A glutamate on one of the target's helices draws two positive side chains from the binder, an arginine and a lysine, into salt bridges. The target is an anti-sigma factor antagonist from Planctomycetota, or possibly one domain of it, and the binder is a nanobody. Every structure and outcome here is computed, and none has been confirmed by experiment.

The target sequence is MVVLELSGDIDLHRSVDLRSSLLETLGEQPAVTVINMREVGFMDSSGLATLVEAMQLSRRYGGQLKLVGISRRVRSIFEISRLDKIFQIYDNEAEALSG

The starting nanobody is QVQLVESGGGLVQAGGSLRLSCAASGSISNVLAQGWYRQAPGKQRELVATIFKDGTLQYADSVKGRFTISRDNAKNTVYLQMNSLKPEDTAVYYCRHKLLERGEPQDYWGQGTQVTVSS

Predicted structure:
Amino acid sequence: MVVLELSGDIDLHRSVDLRSSLLETLGEQPAVTVINMREVGFMDSSGLATLVEAMQLSRRYGGQLKLVGISRRVRSIFEISRLDKIFQIYDNEAEALSG
Amino acid sequence: QVQLVESGGGLVQAGGSLRLSCAASGSISNVLAQGWYRQAPGKQRELVATIFKDGTLQYADSVKGRFTISRDNAKNTVYLQMNSLKPEDTAVYYCRHKLLERGEPQDYWGQGTQVTVSS
């Protein structure tokens, strides 16, 4: 199991580098990847697409991808895009580990 | 060629702290990832912590909350602050840099520094 701590705004430019870090992480095929978004203030559609790709890659090798610490603002973006139903979302890392 | 030199290892009692440093020789550009791995006798080398180009931090679950990775780009140095050390943290700690050189990812590893945590 590994924990990624994201911070700042995830826009188109940032999503390129985020994708690279996610691919590096998932290439080691961790059974559980926790993405801590507590310090993420904003995310646009490019960031959402990047997380969807990461979740799909994780599922391909039988792993789980879990999101924690999503602000109300960022969570609304997931809900508007109807992506809240396909991600495992928790309030904190402790809940993600027990769920 | 880039050479990585780890320092700061040693013997410490359980509950204690150590700070590892990884200094890189030469100019570092096109950094993809910088981090720490460790290997205990008879075990496979395992991830400890990584800091990525975009500042994303990665930790193994076993060290999350006790270890903190950071970097000082002006000094070409990556640090690992290790708090609340346990005997199970005993290992050789290796610095790793992944750089993009001429379009190809290249991994560089240091020689390792021994960390021993006594009960």
């Amino acid at each position: 199991m590994v924990v990624l701590e994201l911070s700042g705004d995830i826009d188109l430019h940032r999503s390129v580098d985020l994708r690279s870090s996610l691919l590096e992480t998932l290439g080691e095929q961790p059974a559980v990847t926790v993405i801590n978004m507590r310090e993420v203030g904003f995310m646009d559609s490019s960031g959402l697409a990047t997380l969807v790709e990461a979740m799909q890659l994780s599922r391909r090798y039988g792993g789980q991808l879990k999101l924690v610490g999503i602000s109300r603002r960022v969570r609304s973006i997931f809900e508007i895009s109807r992506l809240d139903k396909i991600f495992q979302i928790y309030d904190n890392e402790a809940e993600a580990l027990s769920g | 060629q880039v050479q990585l030199v780890e320092s700061g290892g040693g013997l410490v009692q359980a509950g204690g702290s150590l700070r590892l440093s990884c200094a890189a020789s030469g100019s570092i550009s096109n950094v993809l990832a910088q981090g720490w791995y460790r290997q205990a006798p008879g075990k496979q080398r395992e991830l400890v912590a990584t800091i990525f180009k975009d500042g994303t931090l990665q930790y193994a679950d076993s060290v999350k909350g006790r270890f903190t990775i950071s970097r000082d780009n002006a000094k070409n140095t990556v640090y690992l602050q290790m708090n609340s050390l346990k005997p199970e943290d005993t290992a050789v700690y290796y610095c790793r840099h992944k750089l993009l050189e001429r379009g190809e990812p290249q991994d560089y590893w240091g020689q390792g520094t021994q960390v021993t945590v006594s009960s």

Numbering runs sequentially along each chain, without an antibody scheme. That glutamate is the target's E24, on a helical face shared with R14, D17, S21, T25 and E28. Beside it lies a strand running from V2 to L6. The binder's CDR2 reaches across both surfaces, while its CDR3 meets the helix. Each trial makes replacements in the current lead, which at first is the starting nanobody.

Which label fits K53→N with R96→N: beneficial, detrimental or neutral? Detrimental, with a large fall in predicted binding. In the current lead, K53 of CDR2 forms a salt bridge with the target's D17, and R96 of CDR3 forms one with its E24. Asparagine is short and uncharged, so it can supply neither. The variant has no reliable pose, and lost charge pairing is a plausible reason, though we cannot divide the blame.

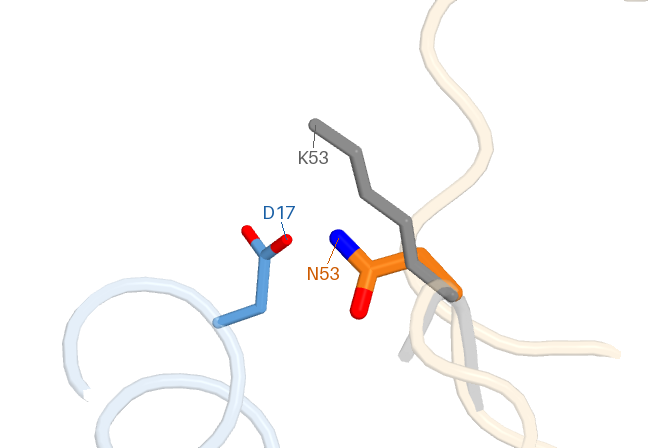
K53→N near the target's D17, with the variant laid onto the earlier pose; in close-ups the old side chain is gray, the new one orange and the target's residues blue. Here and below, any dashes link polar atoms that lie close in one sampled model; the description keeps to bonds found in a majority of the models.

True or false: D54→E with Q58→F would boost affinity for the target? False; predicted affinity drops sharply. In CDR2, D54 lies against the target's R14 and D17, pairing its charge with R14, while Q58 touches the target's L4 and hydrogen bonds to T25. Glutamate keeps the charge but lengthens its reach, and phenylalanine trades an amide for a bulky ring. Either could spoil the fit, and no dependable complex emerges to tell us which.

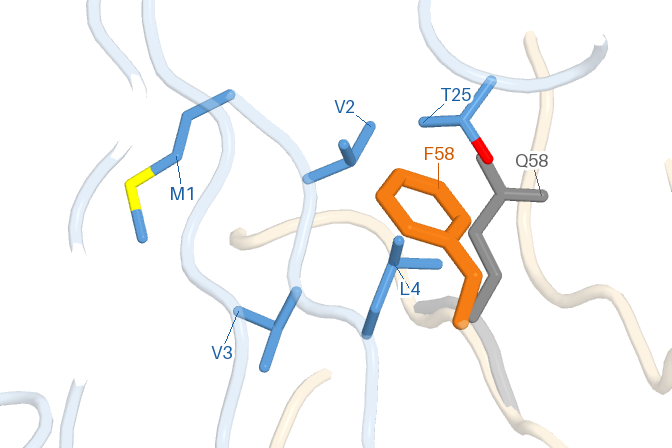
Q58→F near the target's V2, V3, L4 and T25, with the variant laid onto the earlier pose.

What would you expect from F52→T with G55→N? Expect much weaker binding, with an uncertain pose. The ring of the binder's F52 rests on the target's S21 and E24, whereas its CDR2 neighbor G55 makes no lasting contact. Threonine would cover far less of the helix, which may explain the loss, but this trial does not separate the replacements.

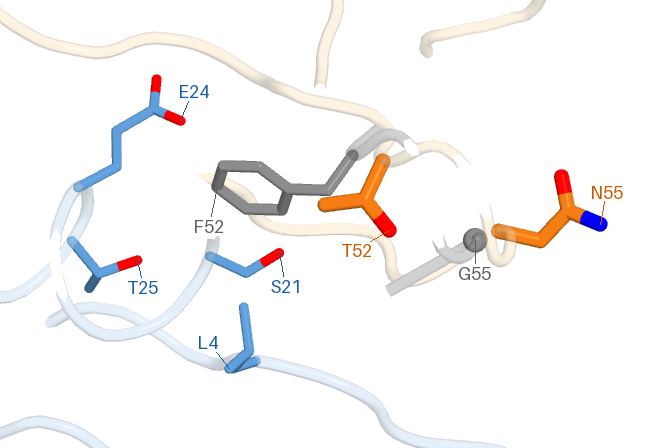
F52→T and G55→N, with the target's L4, S21, E24 and T25.

Is Y59→M with R96→N beneficial, detrimental or neutral? Detrimental in the prediction, and heavily so. The binder's Y59, at the end of CDR2, makes a backbone hydrogen bond with the target's V3 and lays its ring against E5. Methionine could keep the backbone bond, but offers the acidic E5 little. With the bridge from R96 to the target's E24 removed too, the nanobody finds no convincing placement.

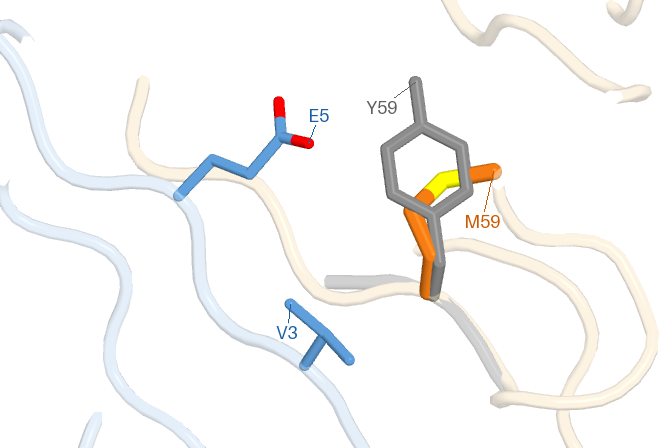
Y59→M near the target's V3 and E5, with the variant laid onto the earlier pose.

True or false: D54→T alone would raise affinity? False; modelled affinity falls a long way. Here a single replacement is enough to unsettle the pose. Threonine gives up the salt bridge to the target's R14 and puts a branched side chain into a tight CDR2 turn. The contacts cannot tell us whether charge or loop shape is responsible.

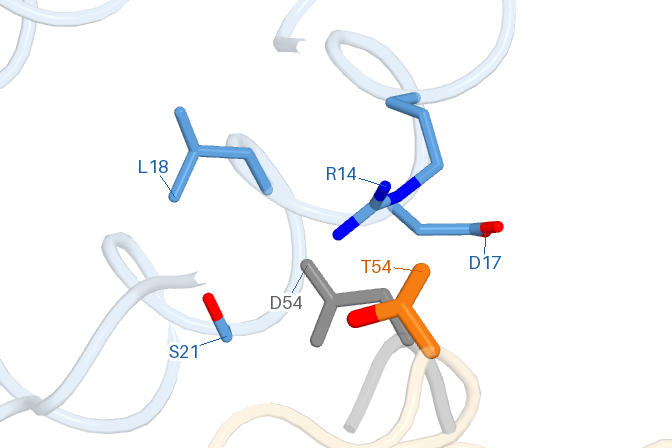
D54→T, with the target's R14, D17, L18 and S21.

What should happen with F52→A and Y59→H together? Expect binding to weaken greatly. Alanine leaves only a methyl group where F52 covers the target's S21 and E24, and histidine brings a smaller ring to the target's E5. No trustworthy pose remains. Reduced contact on both helix and strand is a reasonable guess at the cause.

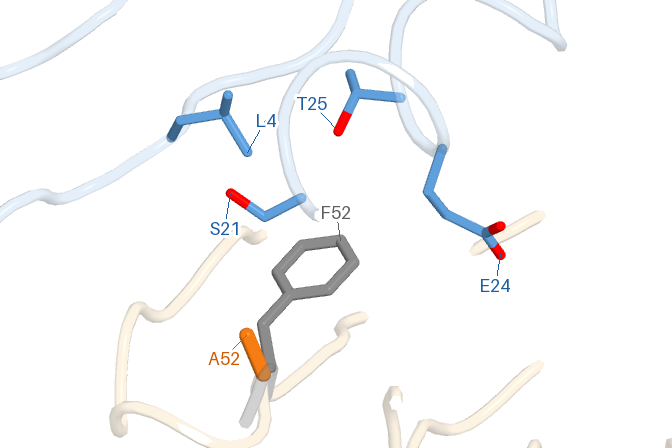
F52→A near the target's L4, S21, E24 and T25, with the variant laid onto the earlier pose.

How would you label Y59→Q with R96→K: beneficial, detrimental or neutral? Strongly detrimental to predicted binding. Lysine preserves the charge facing the target's E24, though it lacks arginine's reach and broad hydrogen-bonding tip. Glutamine replaces the ring beside the target's E5 with a neutral amide. The complex becomes uncertain, so keeping a positive charge at binder position 96 is not enough to sustain this pair.

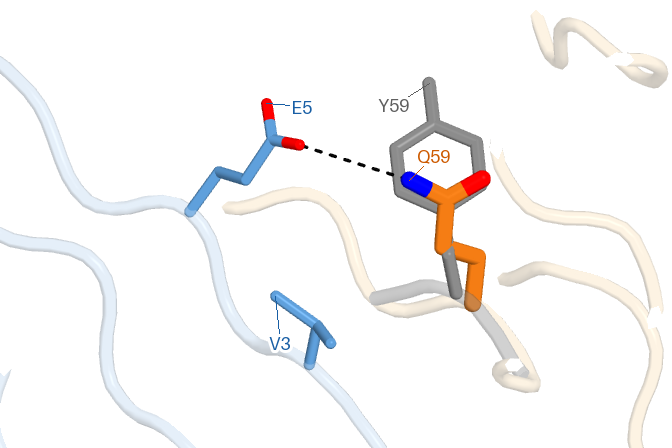
Y59→Q, with the target's V3 and E5.

True or false: F52→R with Y59→F would improve affinity? False; computed affinity goes far down. Arginine might seem suited to the target's E24, but it exchanges the compact ring of F52 for a long, flexible chain. Phenylalanine at binder position 59 removes just a hydroxyl near the target's E5. The former is the bigger chemical change, though without a settled pose it is only a suspect.

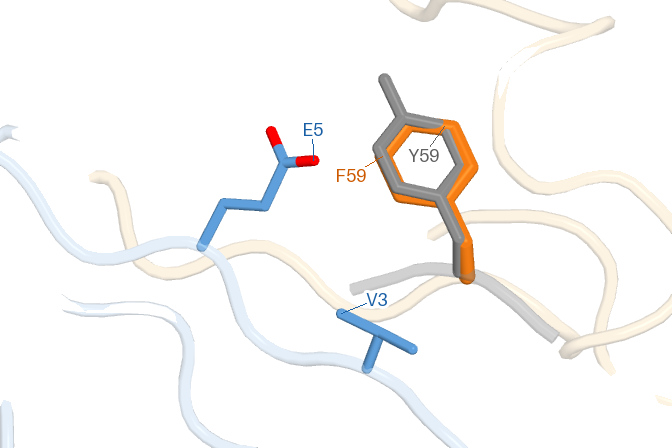
Y59→F near the target's V3 and E5, with the variant laid onto the earlier pose.

What would you expect from L57→N with Y59→V? Expect far weaker binding. The binder's L57 and Y59 hold the target's strand through backbone hydrogen bonds, to E5 and V3 respectively. Both new residues could in principle make those bonds, yet the pose is unreliable. Side chains may matter for positioning this backbone, and asparagine generally favors an extended strand less than leucine does.

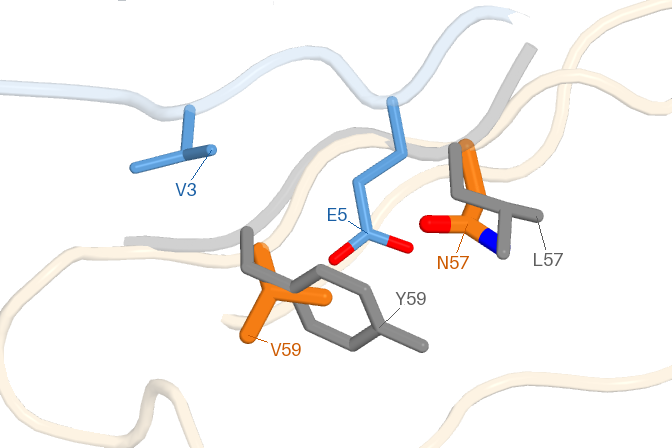
Y59→V and L57→N near the target's V3 and E5, with the variant laid onto the earlier pose.

Beneficial, detrimental or neutral: where does L57→Y with Y59→L belong? Detrimental, by a wide predicted margin. The same two binder residues trade places along the target's V3 and E5, so composition is unchanged, but no firm binding arrangement appears. Placement seems to count, although the old contacts do not reveal which half of the swap hurts.

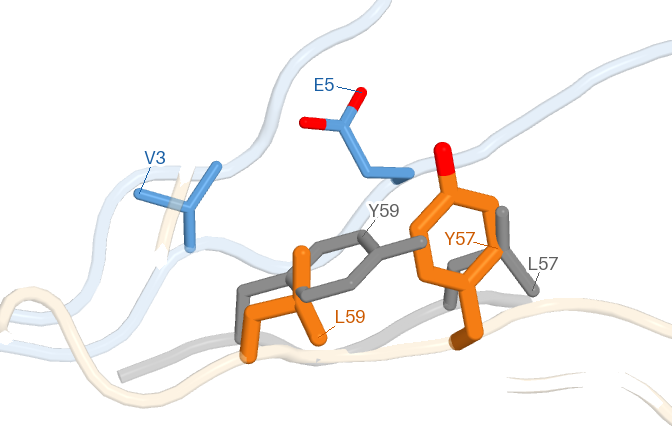
L57→Y and Y59→L, with the target's V3 and E5.

True or false: K53→N with Y59→E would increase affinity? False; predicted affinity is much lower. Asparagine removes the salt bridge to the target's D17, and glutamate puts a negative charge beside the target's E5. Lost attraction and added repulsion could both contribute to the poorly defined complex.

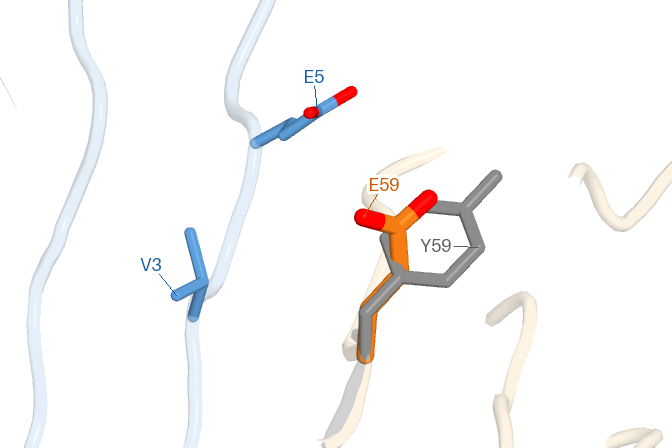
Y59→E near the target's V3 and E5, with the variant laid onto the earlier pose.

What would you expect from K53→R on its own? Expect roughly unchanged binding. Arginine keeps the salt bridge to the target's D17, although it no longer lies as closely against that residue. Elsewhere, the binder's framework L47 comes to touch the target's V2. Either long, positive side chain appears to serve at position 53. With no clear gain, the starting nanobody remains the current lead.

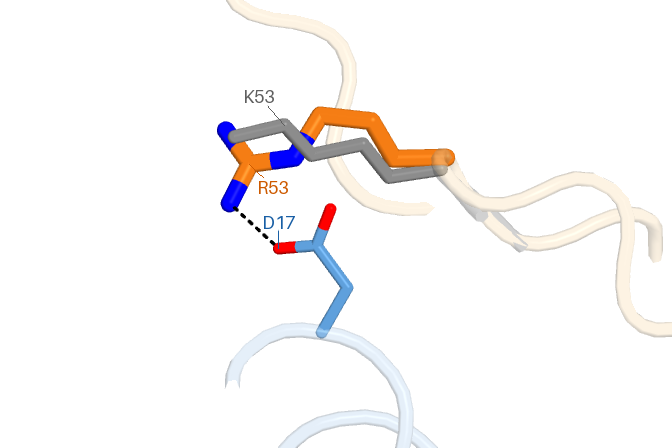
K53→R, with the target's D17.

Which label goes with G55→N and L57→K: beneficial, detrimental or neutral? Beneficial; predicted binding improves. The binder's N55 now grazes the target's E5, where glycine had no steady contact, and K57 retains the backbone hydrogen bond to E5. A positive charge may suit this acidic neighborhood, but no new salt bridge appears, so the contacts explain little of the gain. Both replacements enter the current lead. Since N55 is acceptable here, suspicion in the third trial shifts toward F52→T.

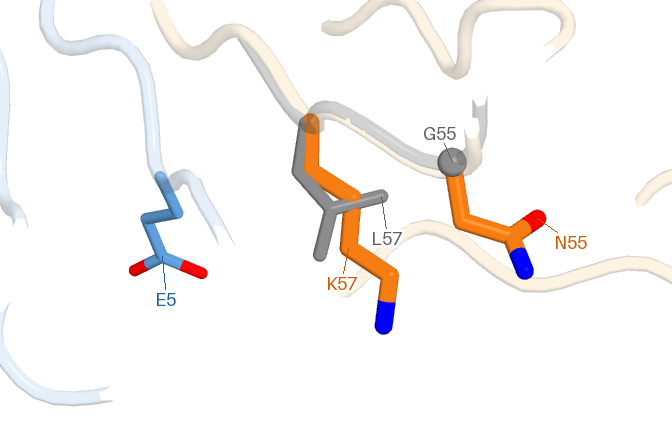
L57→K and G55→N, with the target's E5.

True or false: F52→A with R96→W would strengthen the current lead's affinity? False; modelled affinity drops steeply. Both binder positions meet the target's E24, one with a ring and the other with a charge. Alanine removes the ring, and tryptophan offers bulk in place of the salt bridge. The pose becomes doubtful, plausibly because this part of the helix loses both kinds of support.

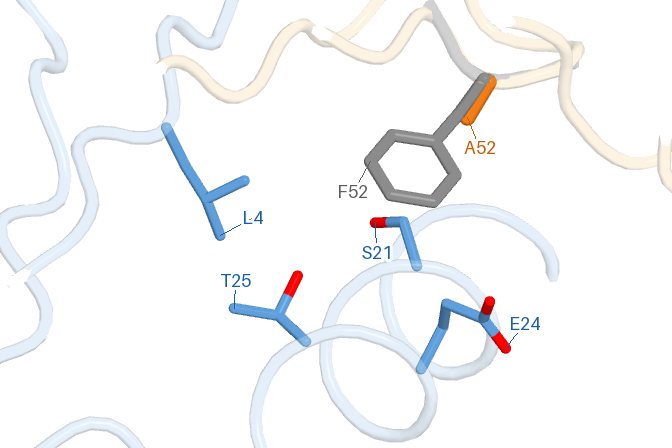
F52→A near the target's L4, S21, E24 and T25, with the variant laid onto the earlier pose.

What would you expect from D54→P? Expect stronger binding. Proline still rests against the target's R14 and D17 but cannot form the salt bridge, while the binder's neighboring N55 gains a hydrogen bond to the target's S7. The bridge to R14 is therefore dispensable in this design. Proline may fix the turn in a useful shape that threonine could not, although threonine was tried before N55 and K57 arrived. P54 joins the current lead.

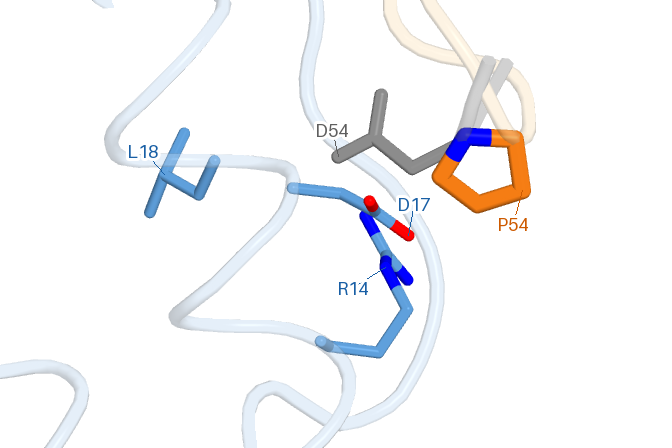
D54→P, with the target's R14, D17 and L18.

Is P54→K with R96→F beneficial, detrimental or neutral? Detrimental, with a large computed loss. Lysine removes proline's constraint on the turn and brings a positive charge near the target's R14. Phenylalanine cannot make the salt bridge that R96 offers the target's acidic helix. Either might account for the lack of a credible pose.

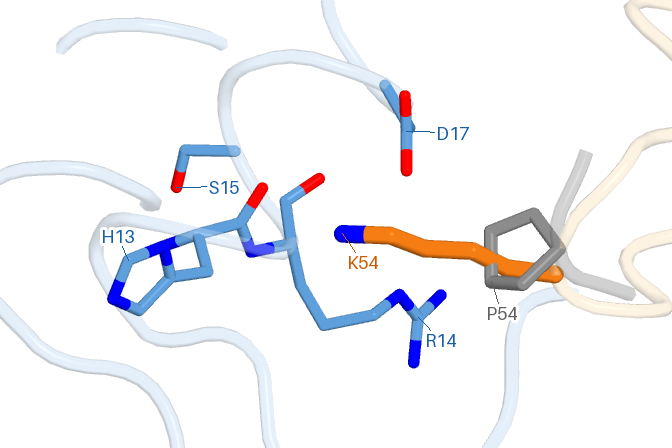
P54→K near the target's H13, R14, S15 and D17, with the variant laid onto the earlier pose.

True or false: N55→G with K57→L would boost affinity? False; predicted affinity goes down, though the pose survives. These replacements restore the starting residues while keeping P54. Glycine loses the hydrogen bond to the target's S7, and leucine keeps the backbone bond to E5. The N55 and K57 pair thus helps alongside proline too, and stays in the current lead, with their individual shares unresolved.

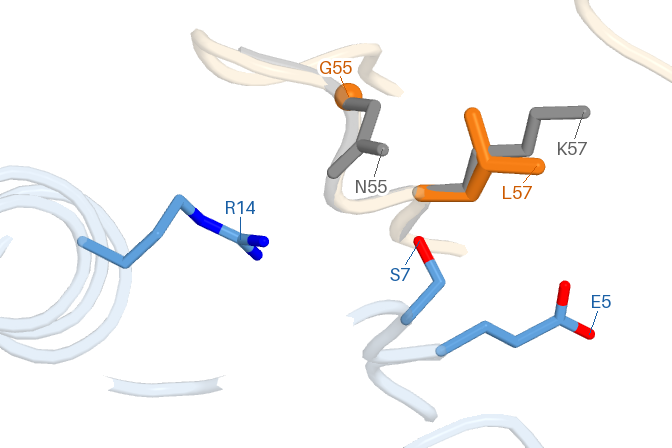
K57→L and N55→G, with the target's E5, S7 and R14.

What would you expect if T56→H and Q58→V were applied? Expect much weaker binding. In the current lead, T56 of CDR2 nestles against the target's L4 and L6, and Q58 touches L4 while hydrogen bonding to T25. Histidine may be too large for the first spot, and valine too short to fill the second. No secure pose is available to check either idea.

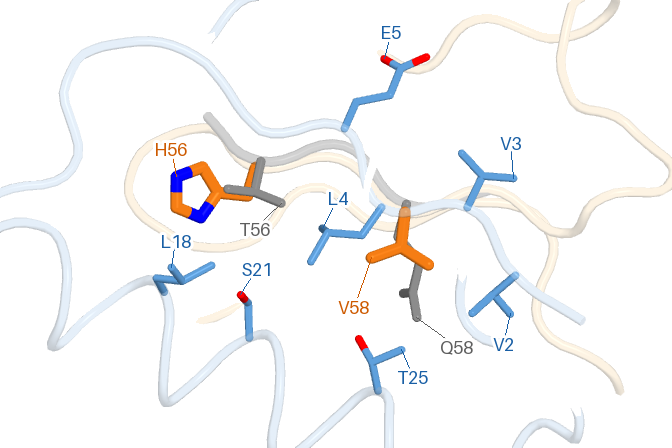
T56→H and Q58→V, with the target's V2, V3, L4, E5, L18, S21 and T25.

Which label would you give Q58→L with Y59→R: beneficial, detrimental or neutral? Beneficial; binding is predicted to strengthen. Leucine gives up the hydrogen bond to the target's T25 but fits against V2, V3, L4 and T25, a largely nonpolar patch. Arginine keeps the backbone bond to the target's V3, leans on that residue, and forms salt bridges with E5 and E93, which tyrosine could not do.

Elsewhere, the binder's CDR1 residue L32 reaches the target's E24, and its framework Y37 touches and hydrogen bonds to E28. Some contacts go: binder N55 with target S7, binder T56 with target L6, and binder K64 with target V3. Both replacements look chemically well matched, but neither can claim the gain alone. Both are kept.

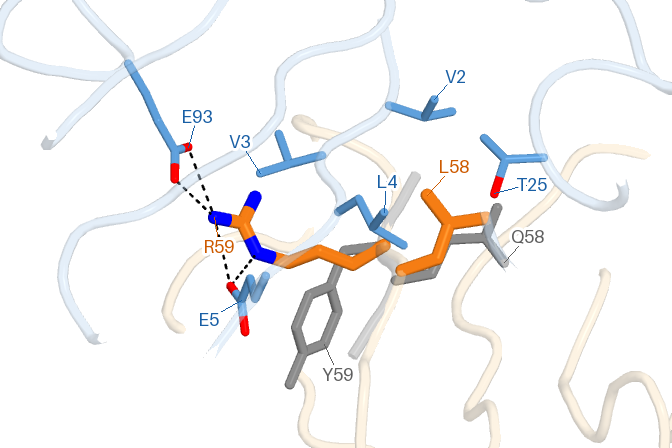
Y59→R and Q58→L, with the target's V2, V3, L4, E5, T25 and E93.

This is the best design overall, carrying D54→P, G55→N, L57→K, Q58→L and Y59→R. Its modelled interface is confident, and its predicted binding is far better than that of the start.

The final sequence is QVQLVESGGGLVQAGGSLRLSCAASGSISNVLAQGWYRQAPGKQRELVATIFKPNTKLRADSVKGRFTISRDNAKNTVYLQMNSLKPEDTAVYYCRHKLLERGEPQDYWGQGTQVTVSS

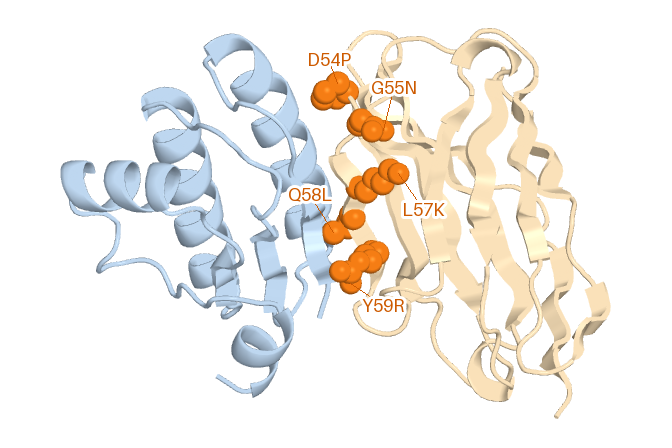
The whole final complex, with the target pale blue, the binder pale orange and the side chains that differ from the start shown as orange spheres.

So what does this target want from a binder? Along its strand, the predictions favor backbone pairing from binder positions 57 and 59, extended by framework D61 to the target's M1. They favor a small threonine at 56 against the target's L4, leucine at 58 on the nonpolar patch, and arginine at 59 facing E5 and E93, where the binder's K64 also pairs with E93. In the turn they favor proline at 54, with N55 and K57 supported as a pair.

On the helix, the predictions favor keeping the ring of F52 over the target's L4, S21 and E24, and long, positive side chains opposite the acids. Lysine or arginine at binder position 53 meets the target's D17, K98 meets E24, and R96, which began on E24, ends up paired with E28.

The predictions disfavor threonine at 54 in the starting loop. They also argue against shrinking F52, removing the charge at 53, replacing R96, enlarging T56 or putting an acid at 59, though each of those warnings comes from paired replacements and is less certain.